# Mutating a helical minibinder against a MazG-like protein

The target is a MazG-like nucleotide pyrophosphohydrolase family protein from Ruminococcus flavefaciens. Its binding site is a largely hydrophobic helical surface that also carries polar and positively charged side chains.

Target sequence: MDDRIKIIADHYGFTSQANMLTEEAAEFTVAVNKLRRGHADAYEHIKEEVADVIVVAKQLRYLLGADEIDRIIDGKLERQIERIKGEDDNVKEET

The binder has 64 residues, arranged as two helices joined by a loop.

Starting sequence: DSIEDLIEAMEDFLDDLFDFLADVERNGGFDDDTEDIVAALLRSLDRFVRATQRLLREIEEEQQ

Binder helix 1 runs from target Leu64 and Arg61 toward Tyr43, and the loop lies against target Leu35 and Arg36. Helix 2 returns past target Phe28 and Leu21 to Phe14. All structures here are predictions, and each effect comes from comparing computed interfaces, not from measurement.

## p.Phe18Tyr/p.Phe48Met/p.Gln53Trp

In helix 1, Phe18 grazes target Ile54. In helix 2, Phe48 rests on target Leu21 and Ala57, while Gln53 hydrogen-bonds to target Asn19, Thr22 and the Ala18 backbone.

Predicted affinity falls, and the starting design is kept. The mutant cannot be placed reliably, so its contacts are unknown. Tryptophan may disrupt the glutamine's hydrogen bonds, but no mutation is isolated.

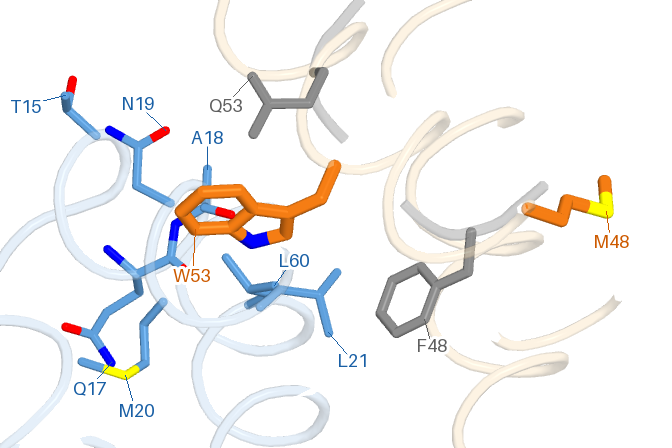
Mutations p.Phe48Met/p.Gln53Trp are laid onto the earlier pose, with old side chains gray, new ones orange and target residues, including Ala18, Asn19 and Leu21, blue. Throughout, dashed lines are the polar contacts of just the one model drawn; the text goes by what most predictions agree on, which may be fewer bonds.

## p.Val38Asn/p.Phe48Tyr/p.Leu55Glu

Along helix 2, Val38 contacts target Val32 and Arg36, Phe48 meets target Leu21 and Ala57, and Leu55 lies against target Phe14.

The combination is predicted to be deleterious and is discarded. No dependable pose emerges, though burying polar groups where hydrocarbon used to sit plausibly carries a desolvation cost.

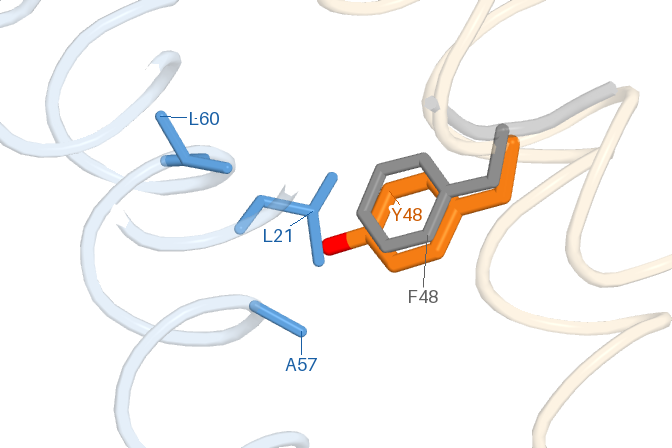
Mutation p.Phe48Tyr is shown with target Leu21, Ala57 and Leu60.

## p.Met10Gln/p.Glu11Asp/p.Leu55Val

In helix 1, Met10 lies against target Leu60 and Arg61, and Glu11 only brushes that arginine. Leu55 in helix 2 contacts target Phe14.

Predicted affinity rises sharply, making this the best design so far. Gln10 hydrogen-bonds to target Arg61 and the Ala57 backbone, Asp11 forms a salt bridge with Arg61, and Val55 still reaches target Phe14. Polar partners probably suit the arginine, although the smaller residue at 55 may also contribute.

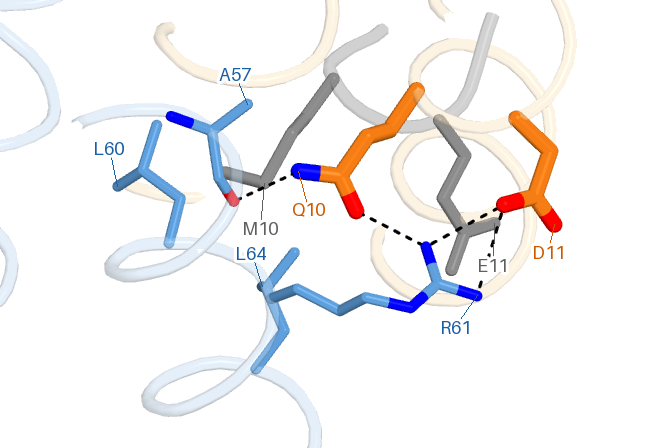
Mutations p.Met10Gln/p.Glu11Asp are shown with target Ala57, Leu60, Arg61 and Leu64.

## p.Phe30Trp

Phe30, in the binder's loop, rests on target Leu35 and Arg36.

The mutation is expected to enhance affinity and is carried forward. Trp30 retains those partners and reaches target Val32, which binder Phe20 now also contacts. The larger indole ring likely covers this end of the site more fully.

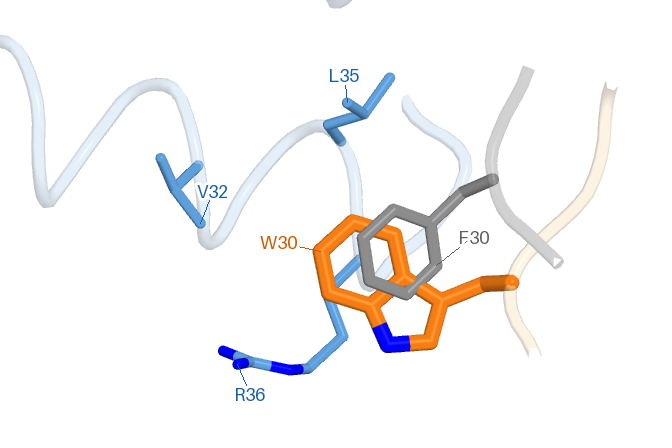
Mutation p.Phe30Trp is shown with target Val32, Leu35 and Arg36.

## p.Leu56Ala/p.Ile59Phe

Near the end of helix 2, Leu56 contacts target Phe14, Thr15 and Ala18, and Ile59 also meets Phe14.

The pair is predicted to be beneficial, and both mutations are retained. Ala56 keeps only the Phe14 contact, Phe59 lies against the same ring, and binder Thr52 now joins them. A small residue at 56 may let the helix settle closer, though the mutations' effects are not separated.

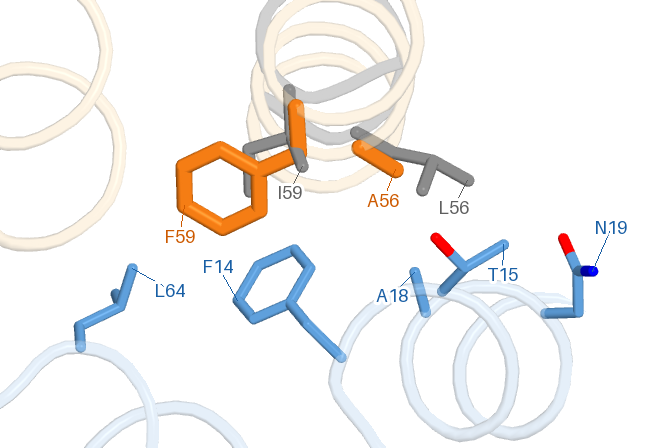
Mutations p.Leu56Ala/p.Ile59Phe are shown with target Phe14, Thr15 and Ala18.

## p.Val38Thr/p.Leu45Glu

In helix 2, Val38 touches target Val32, and Leu45 sits against target Ala25 and Phe28.

Predicted affinity falls, so neither mutation is kept. Thr38 only skims target Val32 and Arg36. Glu45 keeps target Ala25 and hydrogen-bonds to Thr29, but loses Phe28. The new bond probably cannot repay the lost hydrophobic packing.

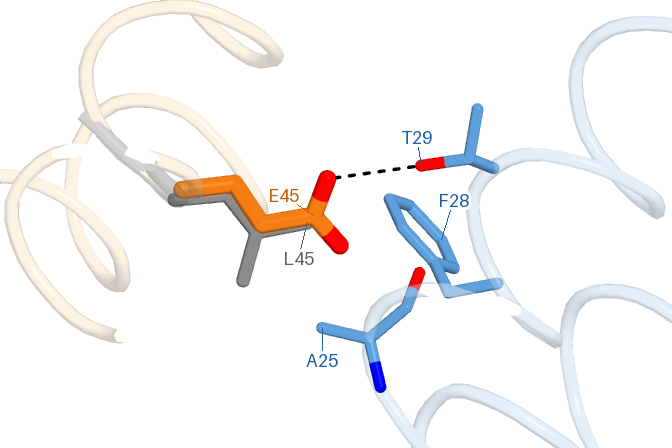
Mutation p.Leu45Glu is shown with target Ala25, Phe28 and Thr29.

## p.Ile7Leu

Ile7, early in helix 1, contacts target Ala66.

The mutation is predicted to be neutral, and isoleucine stays. Leu7 meets target Leu64 instead, apparently trading one peripheral hydrophobic contact for a comparable one.

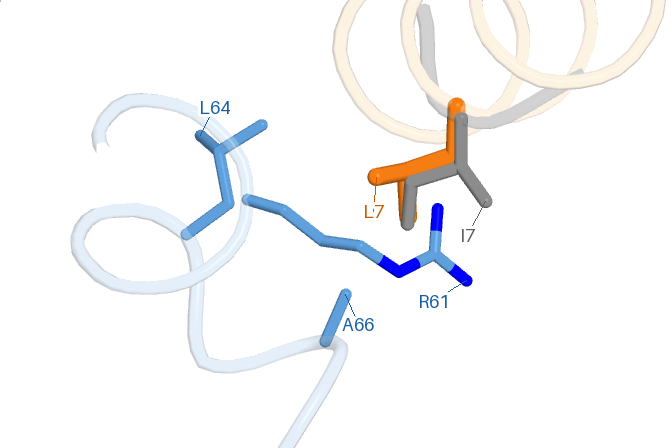
Mutation p.Ile7Leu is shown with target Arg61, Leu64 and Ala66.

## p.Val24Gly/p.Glu35Asp

Val24 in helix 1 lies against target Leu35 and Tyr43, while Glu35 in helix 2 forms a salt bridge with target Arg36.

This mutant is expected to reduce affinity greatly and is dropped. Gly24 scarcely reaches Tyr43, and Asp35 no longer bridges to Arg36, although binder Leu42 gains contact with target Thr29. Both replacements seem too short for their partners, and glycine may also destabilize the helix.

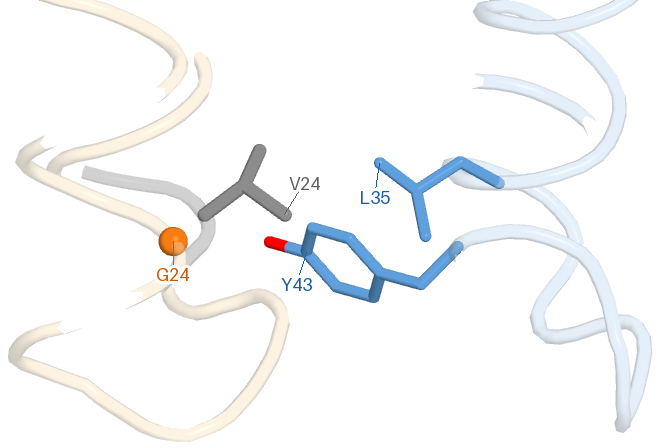
Mutation p.Val24Gly is shown with target Leu35 and Tyr43.

## p.Asp11Asn/p.Val38Glu

Asp11 in helix 1 pairs with the charge of target Arg61, and Val38 in helix 2 contacts target Val32.

Predicted affinity falls steeply, and the best design so far stands. Asn11 offers Arg61 a hydrogen bond in place of the salt bridge. Glu38 keeps Val32 and bridges to target Arg36, but binder Glu35 loses its own bridge there. One charge pair thus appears to be sacrificed and the other merely reassigned.

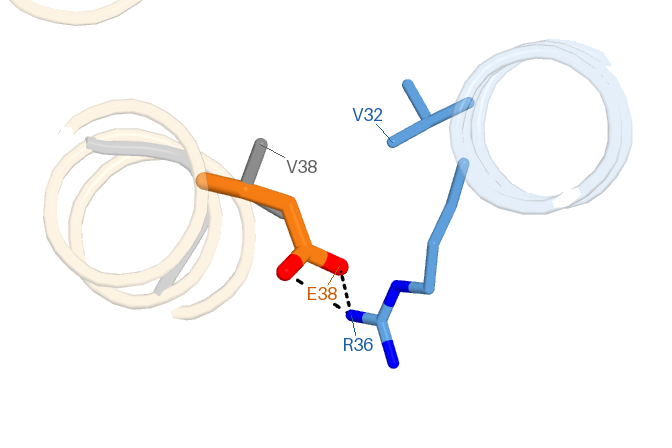
Mutation p.Val38Glu is shown with target Val32 and Arg36.

## p.Phe20Val/p.Phe59Leu

Phe20 in helix 1 rests on target Ile46, and Phe59 in helix 2 on target Phe14.

The pair is predicted to be strongly deleterious and is rejected. Leu59 still meets Phe14, but Val20 has no stable target contact, and binder Leu21 loses target Val50. A gap left by the ring at 20 is the likelier cause.

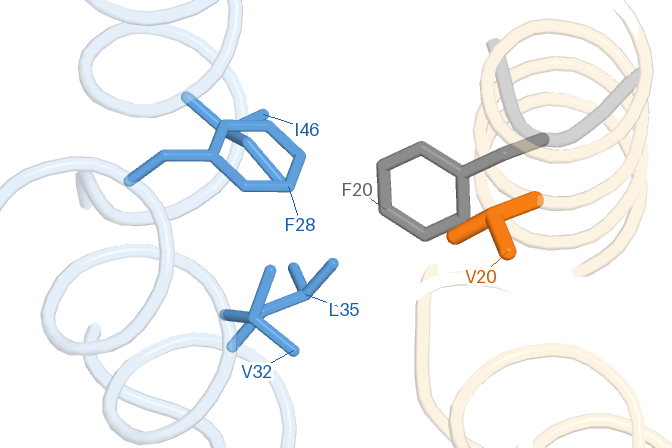
Mutation p.Phe20Val is shown with target Phe28, Val32, Leu35 and Ile46.

## p.Gln10Glu

Gln10 in helix 1 lies along target Arg61, hydrogen-bonding to it and to the target's Ala57 backbone.

Predicted affinity is essentially unchanged, and glutamine is kept. Glu10 touches both residues without those hydrogen bonds. Attraction to the arginine may compensate, or the bonds may contribute little.

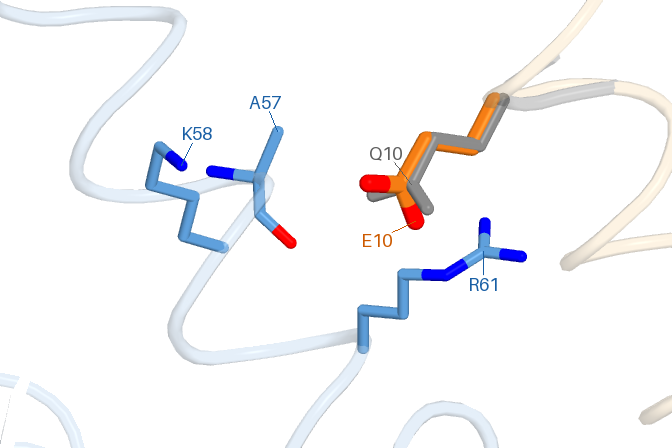
Mutation p.Gln10Glu is shown with target Ala57, Lys58 and Arg61.

## p.Glu25Met/p.Thr52Asn

Glu25 in helix 1 grazes target Tyr43. Thr52 in helix 2 nestles among target Phe14, Ala18, Leu21 and Leu60.

A large fall in affinity is predicted, and the mutant is set aside. Its placement is too uncertain to assign contacts. The more polar asparagine may fit poorly in threonine's hydrophobic niche, but an effect of Met25 cannot be excluded.

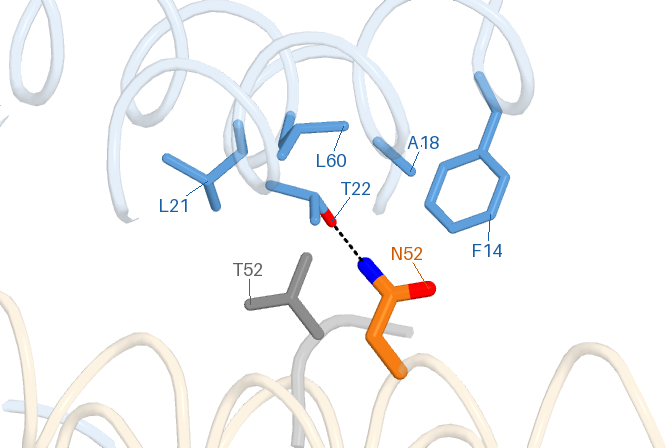
Mutation p.Thr52Asn is shown with target Phe14, Ala18, Leu21 and Leu60.

## p.Trp30Phe

Loop residue Trp30, which covers target Leu35 and Arg36, returns to phenylalanine.

The reversion is expected to reduce affinity, so tryptophan stays. Phe30 has the same partners, and binder Phe20 even gains target Leu35. The contacts alone do not explain the result, but exchanges in both directions favor the larger ring.

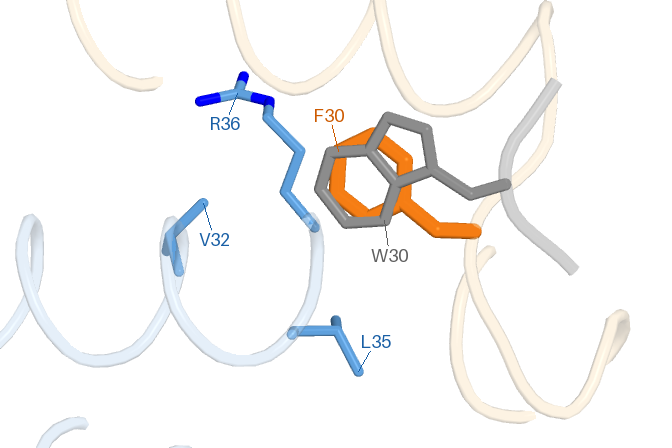
Mutation p.Trp30Phe is shown with target Val32, Leu35 and Arg36.

## p.Ile3Pro/p.Val24Leu/p.Phe48Tyr

In helix 1, Ile3 contacts target Leu64, and Val24 meets target Leu35 and Tyr43. Phe48 in helix 2 rests on target Leu21 and Ala57.

Together the mutations are predicted to be neutral and are not adopted. Pro3 nearly loses Leu64, while Leu24 and Tyr48 preserve their predecessors' contacts. Tyrosine seems tolerable here, suggesting that the earlier Tyr48 mutant suffered more from Asn38 or Glu55.

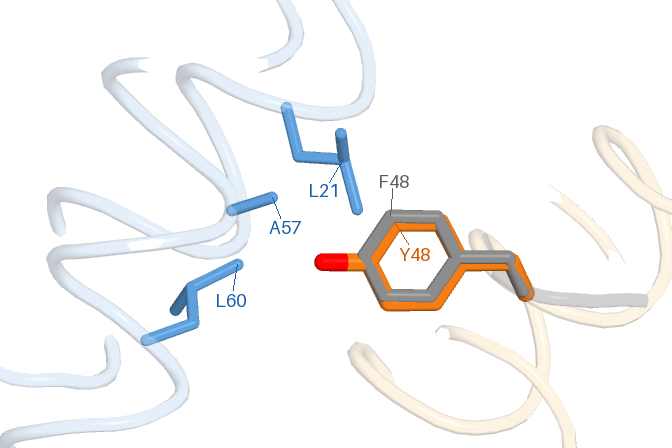
Mutation p.Phe48Tyr is shown with target Leu21, Ala57 and Leu60.

## p.Val55Leu/p.Ala56Leu

Val55 and Ala56 in helix 2 both touch target Phe14, and both revert to leucine.

Predicted affinity falls, and the smaller residues remain. Leu55 adds target Leu64 and Leu56 adds target Thr15 and Ala18, yet binder Thr52 loses Phe14. The extra bulk may prop the helix away, so more contacts need not mean a better fit.

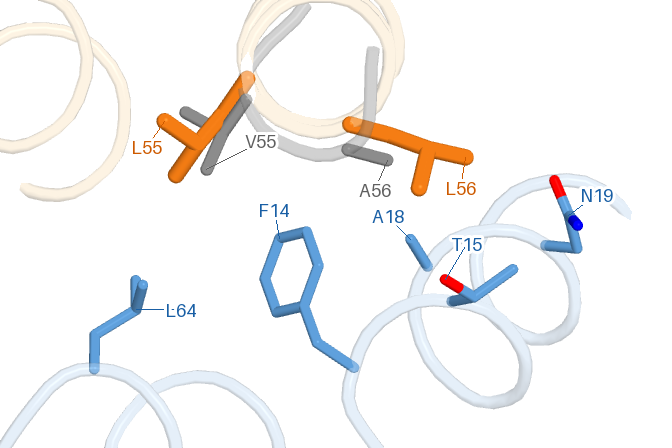
Mutations p.Val55Leu/p.Ala56Leu are shown with target Phe14, Thr15, Ala18 and Leu64.

## p.Leu6Met/p.Ile7Leu

In helix 1, Leu6 contacts target Leu64, and Ile7 contacts target Ala66.

Affinity is expected to stay about level, and neither mutation is kept. Met6 adds target Phe14 and Leu60, while Leu7 and binder Phe59 gain target Leu64. Additional packing at this edge appears to offer little net benefit.

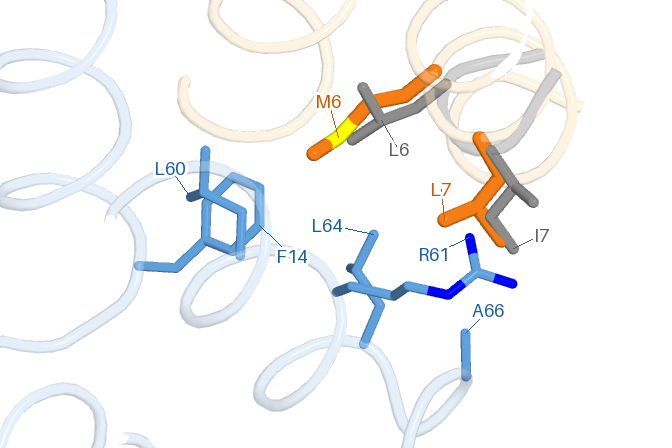
Mutations p.Leu6Met/p.Ile7Leu are shown with target Phe14, Leu60, Leu64 and Ala66.

## p.Leu6Ser/p.Phe59Ile

Leu6 in helix 1 lies against target Leu64, and Phe59 in helix 2 against target Phe14.

Predicted affinity rises, and this becomes the best design so far. Ser6 hardly reaches Leu64, and Ile59 keeps Phe14, so the contacts do not explain the gain. The return to isoleucine hints that Ala56 mattered more than Phe59 when those two arrived together.

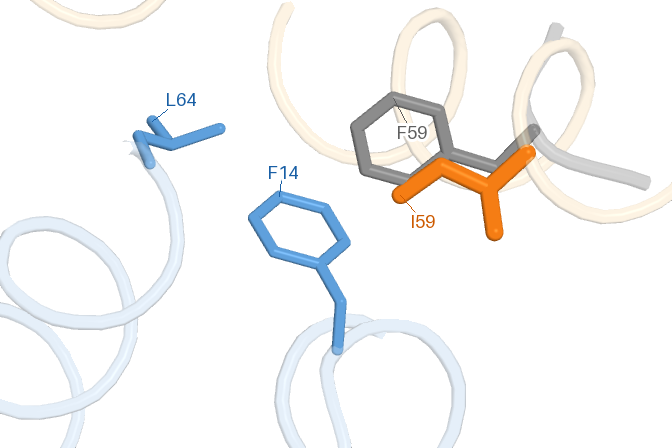
Mutation p.Phe59Ile is shown with target Phe14 and Leu64.

## The final design: p.Leu6Ser/p.Met10Gln/p.Glu11Asp/p.Phe30Trp/p.Leu55Val/p.Leu56Ala

That last mutant is the best overall, with a confidently modelled interface and a predicted affinity far above that of the starting design.

Final sequence: DSIEDSIEAQDDFLDDLFDFLADVERNGGWDDDTEDIVAALLRSLDRFVRATQRVAREIEEEQQ

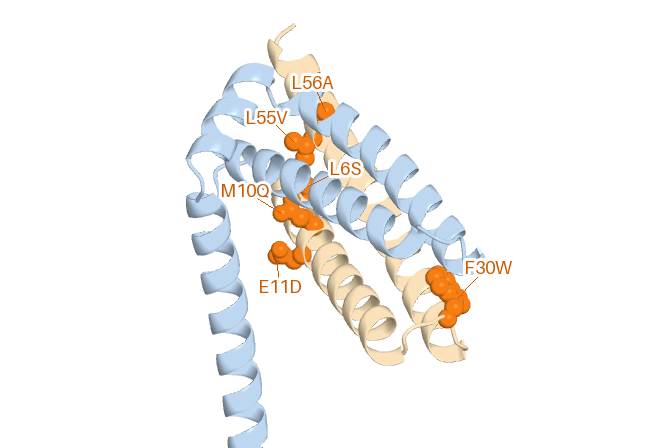
The final complex is shown with the target pale blue, the binder pale orange and side chains that differ from the start as orange spheres.

## What this target wants from a binder

The predictions favor a hydrophobic binder face, with Phe20 and valine or leucine at 24 on helix 1, and Val38, Leu45 and an aromatic residue at 48 on helix 2. Binder Phe13, Leu17, Leu21, Leu41 and Val49 complete this face but are untested. Tryptophan at 30, against target Leu35 and Arg36, is the one gain isolated by a single mutation.

Around this core, the favored designs pair Asp11 with target Arg61 and Glu35 with target Arg36, accept glutamine or glutamate at 10, and retain Gln53 beside target Asn19 and Thr22. They surround target Phe14 with Ile59 and the compact Thr52, Val55 and Ala56.

The predictions argue against shrinking binder residues 20, 24 or 35, neutralizing Asp11, placing polar groups at 38 or 45, putting asparagine at 52, or restoring leucines at 55 and 56. Each of these cautions rests on combined mutations and remains an inference.